A tryptophan on one of the target's helices marked the binding site, accompanied by a tyrosine, aliphatic side chains and several glutamates. The target was a HEAT repeat domain-containing protein from Asticcacaulis sp. AC402, and the binder was a 66-residue helical minibinder.

Target sequence: MSKEDAIRIVQIYAEGHAEALSVEEEIRLGNDLFNNLKSIEDIVPMLVSGFETAEWRACYIVSESDEIACHVFPYIIPLIRSKRPSIRNIACECYRWCANSGVHVAEVIKCLEDPERSVRLCAVIALSGIHVQLIQDAIVSLRIEGKVELAHTVEIIVVGDLPFRELNFETVKLESRLKKLCYYVLAVRAGVRDGELIQFVKTLDEPDLLFFHRR

Starting binder: SFDEIEEVLSKLSKSQLYKLLIYFIHRLKFYEDMYGDDGKEEIEKLEEIIDIIFDVLDRKDEEEEE

Co-folded model of the target and the binder:
């Protein structure tokens, strides 16, 4: 009954028919899929379809589901390297939820240097919540890949022993974009919230973070 | 129409709206980069959708403050 309805909707997406839908039609179809989905594995054809709307909607469903949805994470793994920034972005959201190795988290860390602001911000959000042991494992993976400077930066700022309260704000505001994004991650992981976080973002004066916090 | 789009978007949570906002910002940039003037109609449509999402988010923020 509802499983058959979900499979039919998946076929519409996976065959590329959702690419031409209006905004309201796509949202309704995507909500119908989510409400009727009995097994997360049924969306796999969308994840491997190559169609932007299908891939995005499938990743979105995983990102809005409980951790059981991470069973399809192997099909999401390559999407973090998609040529489409919309797909890299939503895949990065899925990595935040589903990553379970240093290799996975190393891909998120590399997104801190993505040419698209929204992908960089997704990596910031993801790293603010990823278990610190996975970040430490990712630093090892990054060094093996030859990403030594990126690994060092994350190691010193995000994983290091420097407390947020001991930061020299005059020095921090002069740093690179990458380092400022890492300092933001440090602040969030240290529990900085609300007005104090907003004041820190103003101190950093990083356009990515100012954009993010206007919303 | 845009009124129908606003109605559908108004029913979504702020989390859902934020994900859609980012999605449409990326689609807008893709169309600008790939099509330029040939994509003008789609670019204008996407710009309006993005504006509507911001308006809906602002309304939800105001409702939470009350």
């Amino acid at each position: 009954m509802s499983k058959e309805d979900a499979i039919r909707i998946v076929q519409i997406y996976a065959e590329g028919h959702a690419e031409a839908l209006s905004v309201e039609e796509e949202i309704r179809l995507g909500n119908d899929l989510f409400n009727n989905l009995k097994s997360i594995e049924d969306i796999v054809p969308m994840l491997v379809s190559g169609f932007e709307t299908a891939e995005w909607r499938a990743c979105y469903i995983v990102s809005e589901s409980d951790e059981i949805a991470c069973h399809v994470f192997p099909y999401i793994i390559p999407l973090i390297r998609s040529k489409r920034p919309s797909i890299r972005n939503i895949a990065c959201e899925c990595y935040r939820w589903c990553a379970n190795s240093g290799v996975h988290v190393a891909e998120v860390i590399k997104c801190l240097e993505d040419p698209e602001r929204s992908v960089r911000l997704c990596a910031v959000i993801a790293l603010s919540g990823i278990h610190v042991q996975l970040i430490q494992d990712a630093i090892v993976s990054l060094r093996i890949e030859g990403k030594v400077e990126l690994a060092h930066t994350v190691e010193i700022i995000v994983v290091g022993d420097l407390p947020f309260r001991e930061l020299n704000f005059e020095t921090v505001k002069l740093e690179s974009r990458l380092k400022k994004l890492c300092y933001y991650v440090l602040a969030v992981r240290a529990g900085v919230r609300d007005g104090e976080l907003i004041q820190f973002v103003k101190t950093l004066d990083e356009p990515d973070l100012l954009f993010f916090h206007r919303r | 129409s845009f009124d129908e789009i606003e109605e559908v978007l108004s029913k979504l949570s702020k989390s859902q709206l934020y994900k859609l906002l980012i999605y449409f910002i990326h689609r807008l940039k893709f169309y600008e980069d790939m099509y330029g003037d040939d994509g003008k109609e789609e670019i204008e449509k996407l710009e309006e959708i993005i504006d509507i999402i911001f308006d809906v988010l602002d309304r939800k923020d105001e409702e939470e403050e009350e």

All structures and outcomes were computed from models of the interface, and none was measured. Each step edited the best design so far, called the incumbent, and was compared with it.

## Step 1: Position 20

Leu20 to Phe, in the binder's second helix, was computed to be neutral, and the incumbent stayed. Leucine packed against target Trp56, whereas the ring also reached Ile27 and Tyr60. The broader contact did not translate into an advantage.

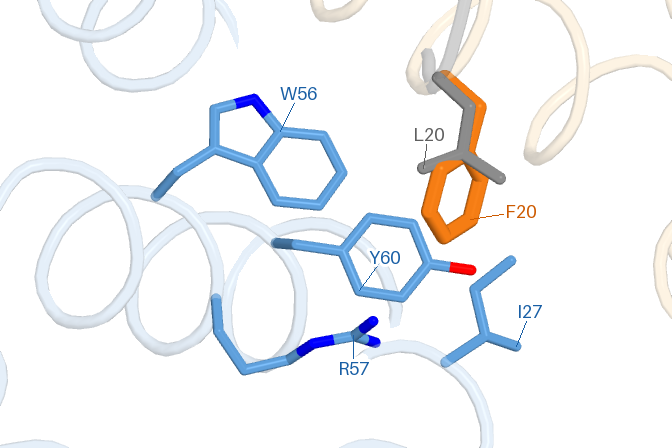
Leu20 to Phe beside target Ile27, Trp56, Arg57 and Tyr60, with the old side chain gray, the new one orange and target residues blue. Only one of the repeated predictions is pictured each time, with dashes for its possible hydrogen bonds; some don't hold up in repeat predictions, and the text doesn't count them.

## Step 2: Position 12

Leu12 to Val, in the loop before the second helix, gave a far poorer predicted binder and was discarded. Leucine only grazed target Asn31, yet the variant could not be placed reliably on the target. Such a slight contact did not explain the loss; the β-branched valine may have suited the loop's shape poorly.

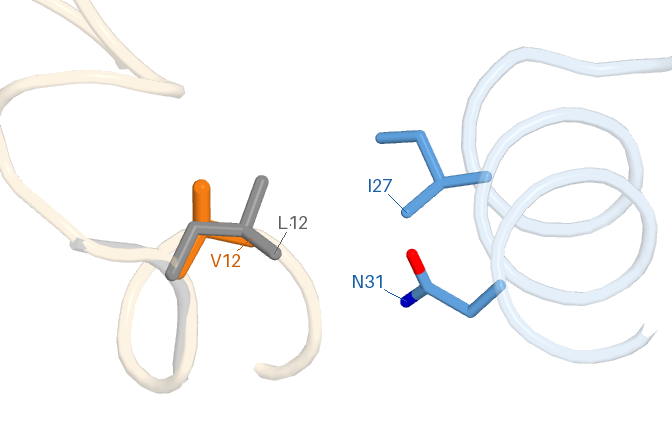
Leu12 to Val, laid onto the earlier pose, near target Ile27 and Asn31.

## Step 3: Positions 18 and 27

Tyr18 to Phe with Arg27 to Lys, both in the second helix, left predicted binding about level and was not adopted. Phe18 packed against target Phe212, where tyrosine had no steady partner. Lys27 lost the arginine's marginal contact with target Glu52 and Thr53.

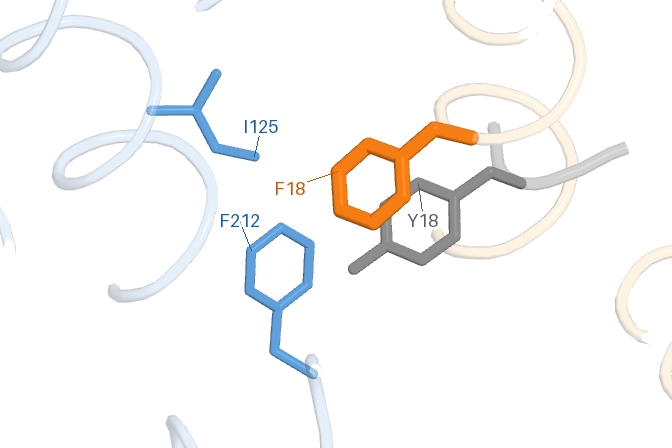
Tyr18 to Phe near target Ile125 and Phe212.

## Step 4: Positions 16 and 24

Gln16 to Phe with Phe24 to Leu, also in the second helix, was computed to be strongly unfavorable and was dropped. Gln16 had packed against and hydrogen-bonded to target Tyr60, while Phe24 had rested on target Val23. The variant had no dependable pose, and either the lost amide or the smaller hydrophobic side chain could have been responsible.

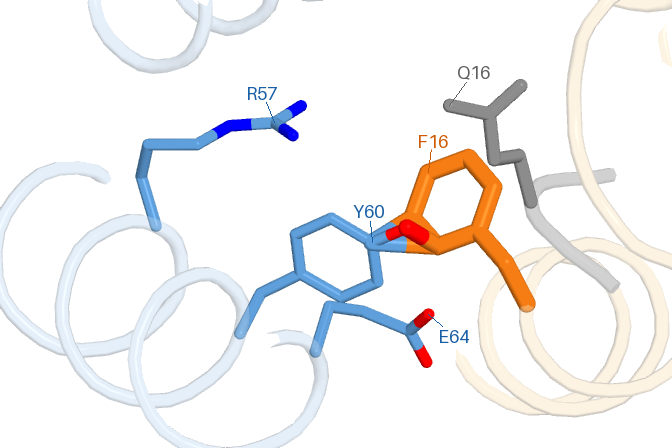
Gln16 to Phe near target Arg57, Tyr60 and Glu64.

## Step 5: Positions 5 and 22

Ile5 to Ser with Ile22 to Asn was predicted to diminish binding sharply, so the incumbent remained. Ile5, in the first helix, had packed against target Val23 and Glu24, and Ile22, in the second, against Asn89. No reliable complex emerged. Serine offers little surface for covering a valine, although the two edits could not be separated.

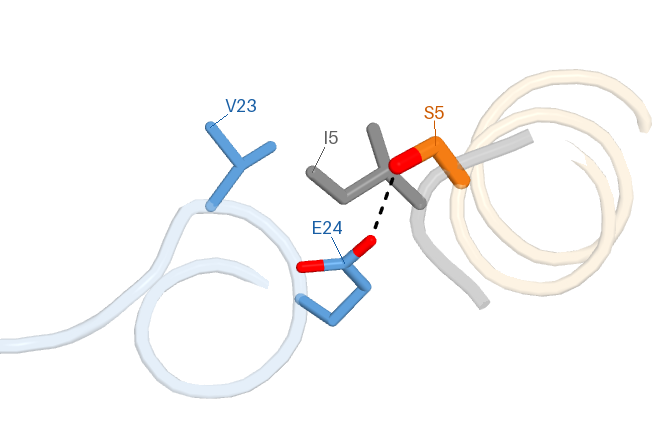
Ile5 to Ser near target Val23 and Glu24.

## Step 6: Positions 12 and 27

Leu12 to Ser with Arg27 to Ser produced a much poorer predicted binder and was set aside. The original side chains only brushed the target, Leu12 at Asn31 and Arg27 at Glu52 and Thr53, but the variant's placement was uncertain. The result echoed the earlier shortening of position 12, though losing the arginine may also have mattered.

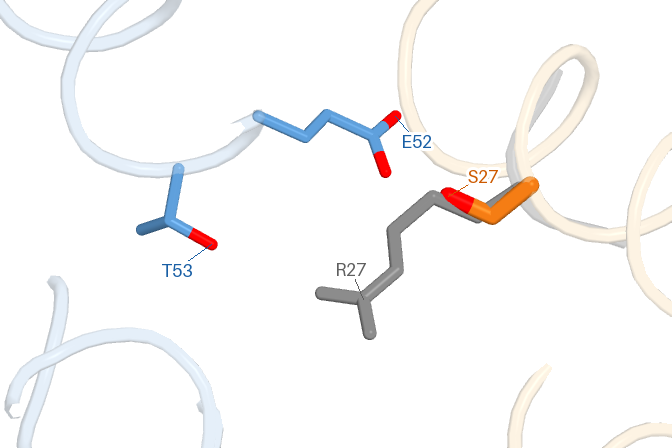
Arg27 to Ser, laid onto the earlier pose, near target Glu52 and Thr53.

## Step 7: Positions 12 and 23

Leu12 to Lys with Tyr23 to Phe was predicted to boost binding, and the variant became the incumbent. Lys12 hydrogen-bonded to target Asn31, plausibly thanks to its reach and terminal amine. Phe23, in the second helix, kept the tyrosine's packing on target Glu52, Trp56 and Ser86 but lost its hydrogen bond to Thr53, which binder Arg27 took up.

Elsewhere, binder Leu46 gained packing on target Val23, and binder Asp61 lost its salt bridge to target Arg215. Neither edit could be credited alone.

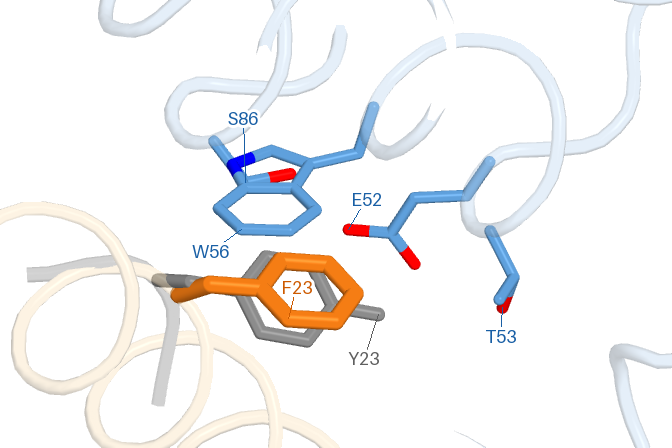
Tyr23 to Phe among target Glu52, Thr53, Trp56 and Ser86.

## Step 8: Position 22

Ile22 to Asp was computed to be favorable and was carried forward. In the incumbent, isoleucine made only faint contact with target Asn89 and Ser118, whereas aspartate hydrogen-bonded to both. A carboxylate probably matched these polar donors better than a hydrocarbon did. Binder His26 also gained a hydrogen bond to target Glu116, and binder Arg27 switched from target Thr53 to the backbone of target Leu21.

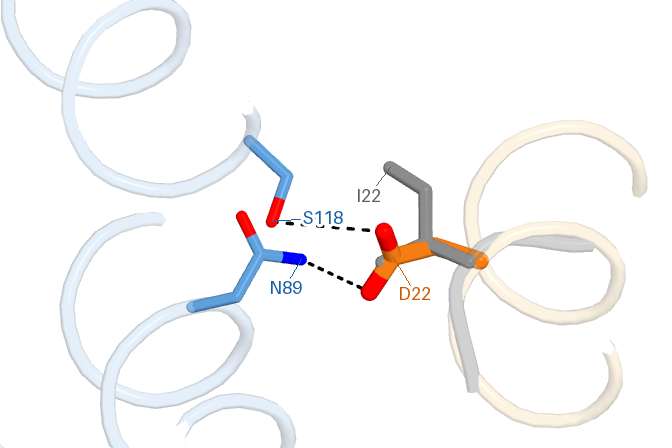
Ile22 to Asp beside target Asn89 and Ser118.

## Step 9: Positions 8 and 45

Val8 to Gly with Lys45 to Val greatly diminished predicted binding and was not kept. Val8, in the first helix, had packed against target Asn31, while Lys45, in the third, lay at the fringe of target Ser22 and Val23. The variant lacked a trustworthy pose. Glycine removes packing surface and tends to destabilize helices, a possible cause that this pair did not isolate.

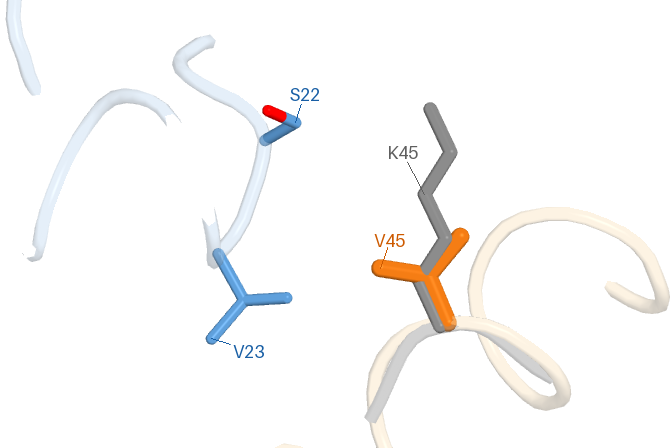
Lys45 to Val, laid onto the earlier pose, near target Ser22 and Val23.

## Step 10: Positions 16 and 24

Gln16 to Glu with Phe24 to Leu was computed to be highly unfavorable and was rejected. The incumbent's glutamine hydrogen-bonded to target Glu64. Glutamate still packed against target Tyr60 and Glu64, but bonded to Tyr60 instead and placed its negative charge close to that of Glu64. Leu24 kept contact with target Val23 but lost Ile27, as did binder Ile49. Repulsion and thinner packing may both have contributed.

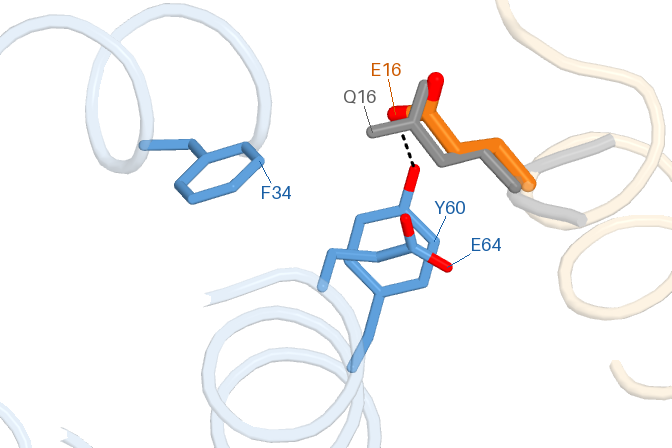
Gln16 to Glu near target Phe34, Tyr60 and Glu64.

## Step 11: Position 9

Leu9 to Phe, in the first helix, yielded a better predicted binder and a new incumbent. Leucine had no steady target contact, but the larger ring packed against target Ile27, probably extending the hydrophobic cover there. Other contacts shifted too: binder Lys19 gained a hydrogen bond to the backbone of target Ser63, and binder Leu20 reached target Tyr60, while binder Phe23 lost packing on target Glu52 and Ser86.

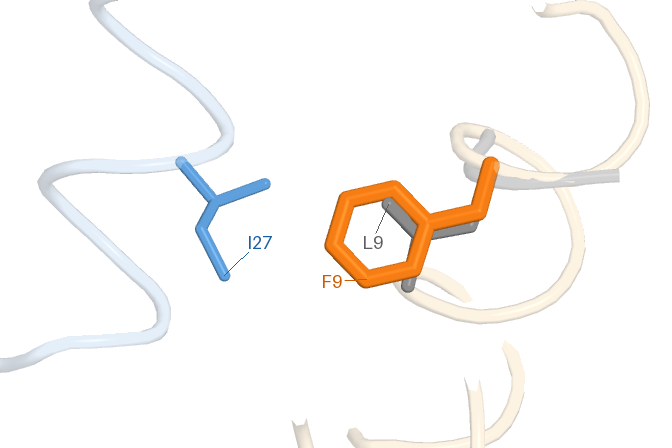
Leu9 to Phe beside target Ile27.

## Step 12: Position 16

Gln16 to Met was predicted to diminish binding severely, and glutamine was retained. It had packed against target Tyr60 and Glu64 and hydrogen-bonded to the latter; with methionine, no convincing pose was found. Methionine, phenylalanine and charged glutamate all lack the amide's donor group, suggesting that hydrogen-bond donation mattered here.

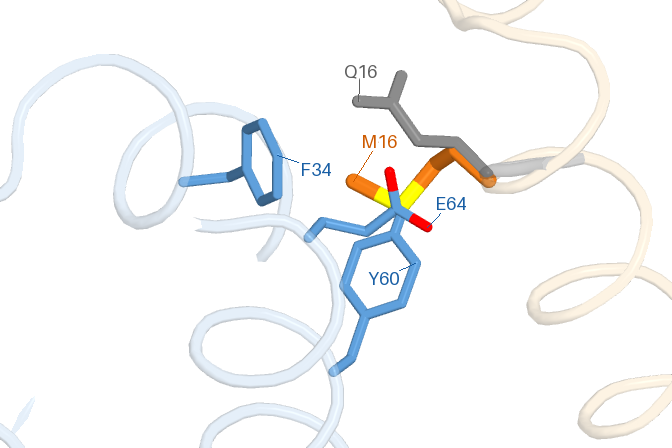
Gln16 to Met, laid onto the earlier pose, near target Phe34, Tyr60 and Glu64.

## Step 13: Position 9

Phe9 to Arg made a far poorer predicted binder, leaving the incumbent in place. The edit removed the ring that lay against target Ile27, and the complex could no longer be modelled with confidence. A charged guanidinium group was presumably ill suited to this nonpolar environment.

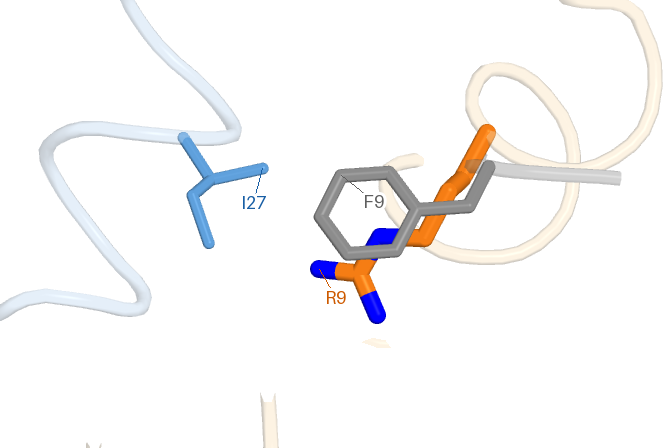
Phe9 to Arg, laid onto the earlier pose, near target Ile27.

## Step 14: Positions 2 and 8

Phe2 to Leu with Val8 to Ile, both in the first helix, was computed to be favorable, and both edits were kept. Leu2 relinquished most of the phenylalanine's contact with target Glu24. Valine had packed against target Asn31 alone, whereas Ile8 also reached Ile27 and Arg28. That wider packing was a plausible source of the gain, although neither edit was tried separately.

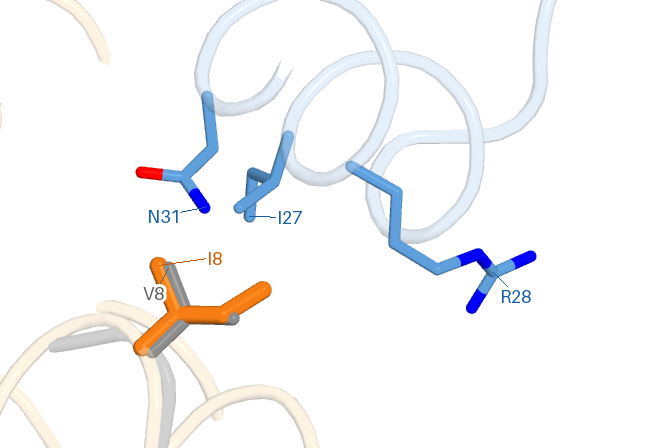
Val8 to Ile beside target Ile27, Arg28 and Asn31.

## Step 15: Position 61

Asp61 to Glu, in the third helix, made no clear difference to predicted binding and was not taken up. Aspartate by then had no steady target contact, and the longer glutamate only skimmed target Arg215, without restoring the starting design's salt bridge.

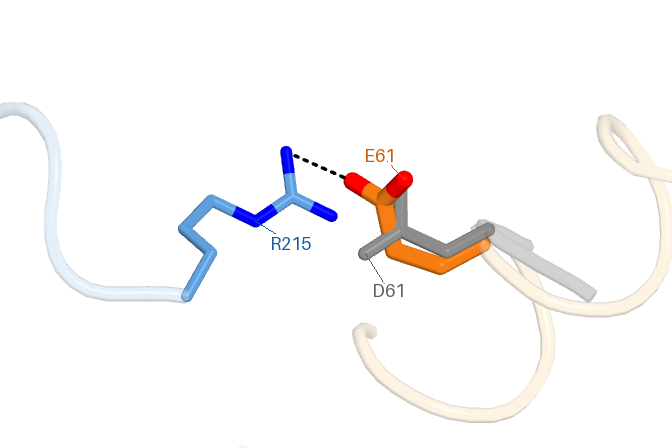
Asp61 to Glu near target Arg215.

## Step 16: Position 39

Gly39 to Ala, also in the third helix, was computed to be neutral, and the incumbent stood. Neither residue made steady contact with the target. Alanine generally favors helices, but no benefit appeared at the interface.

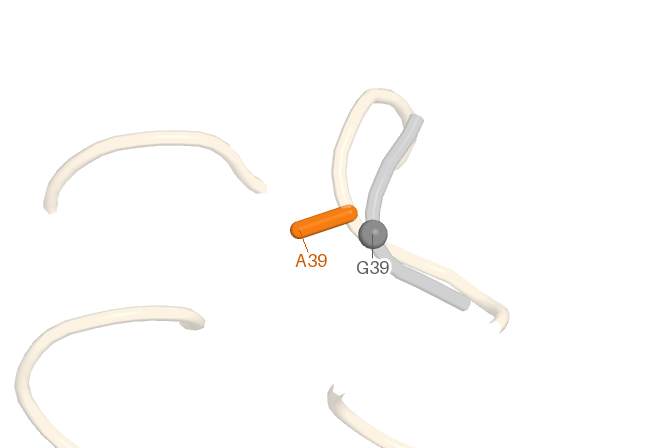
Gly39 to Ala, with no target residue close enough to be drawn.

## What the predictions favored

The best design came from step 14 and carried Leu2, Ile8, Phe9, Lys12, Asp22 and Phe23. It was a far better predicted binder than the starting design, with a confidently modelled interface.

Final binder: SLDEIEEIFSKKSKSQLYKLLDFFIHRLKFYEDMYGDDGKEEIEKLEEIIDIIFDVLDRKDEEEEE

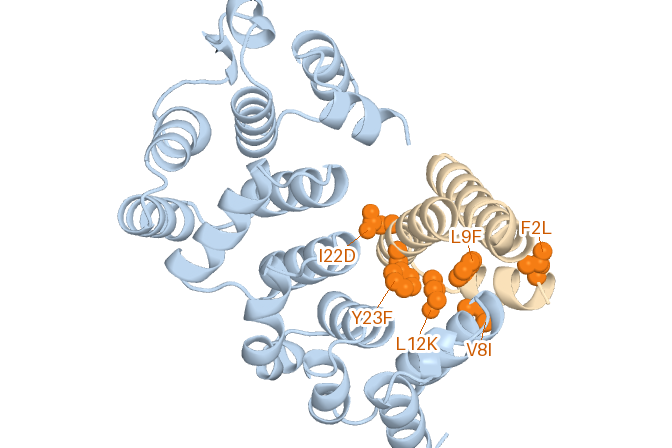
The final complex, with the target pale blue, the binder pale orange and side chains that differ from the start as orange spheres.

The predictions favored hydrophobic cover over target Val23 and Ile27, supplied by binder Ile5, Ile8, Phe9, Phe24, Leu46 and Ile49. Target Trp56 was covered by binder Leu20 and Phe23, and extra bulk at position 20 added no advantage.

Around these patches, the models favored matched polar partners. Binder Gln16 donated a hydrogen bond to target Glu64, supported by binder Ser15 and a salt bridge from Lys19. Binder Lys12 reached target Asn31, and binder Asp22 retained its bond to target Ser118. Binder His26 and Arg27 bonded to target Glu116 and Thr53, respectively.

Single edits argued against valine at binder position 12, arginine at 9 and methionine at 16. Paired edits suggested, less conclusively, avoiding negative charge beside target Glu64 and smaller side chains at binder positions 5, 8 and 24.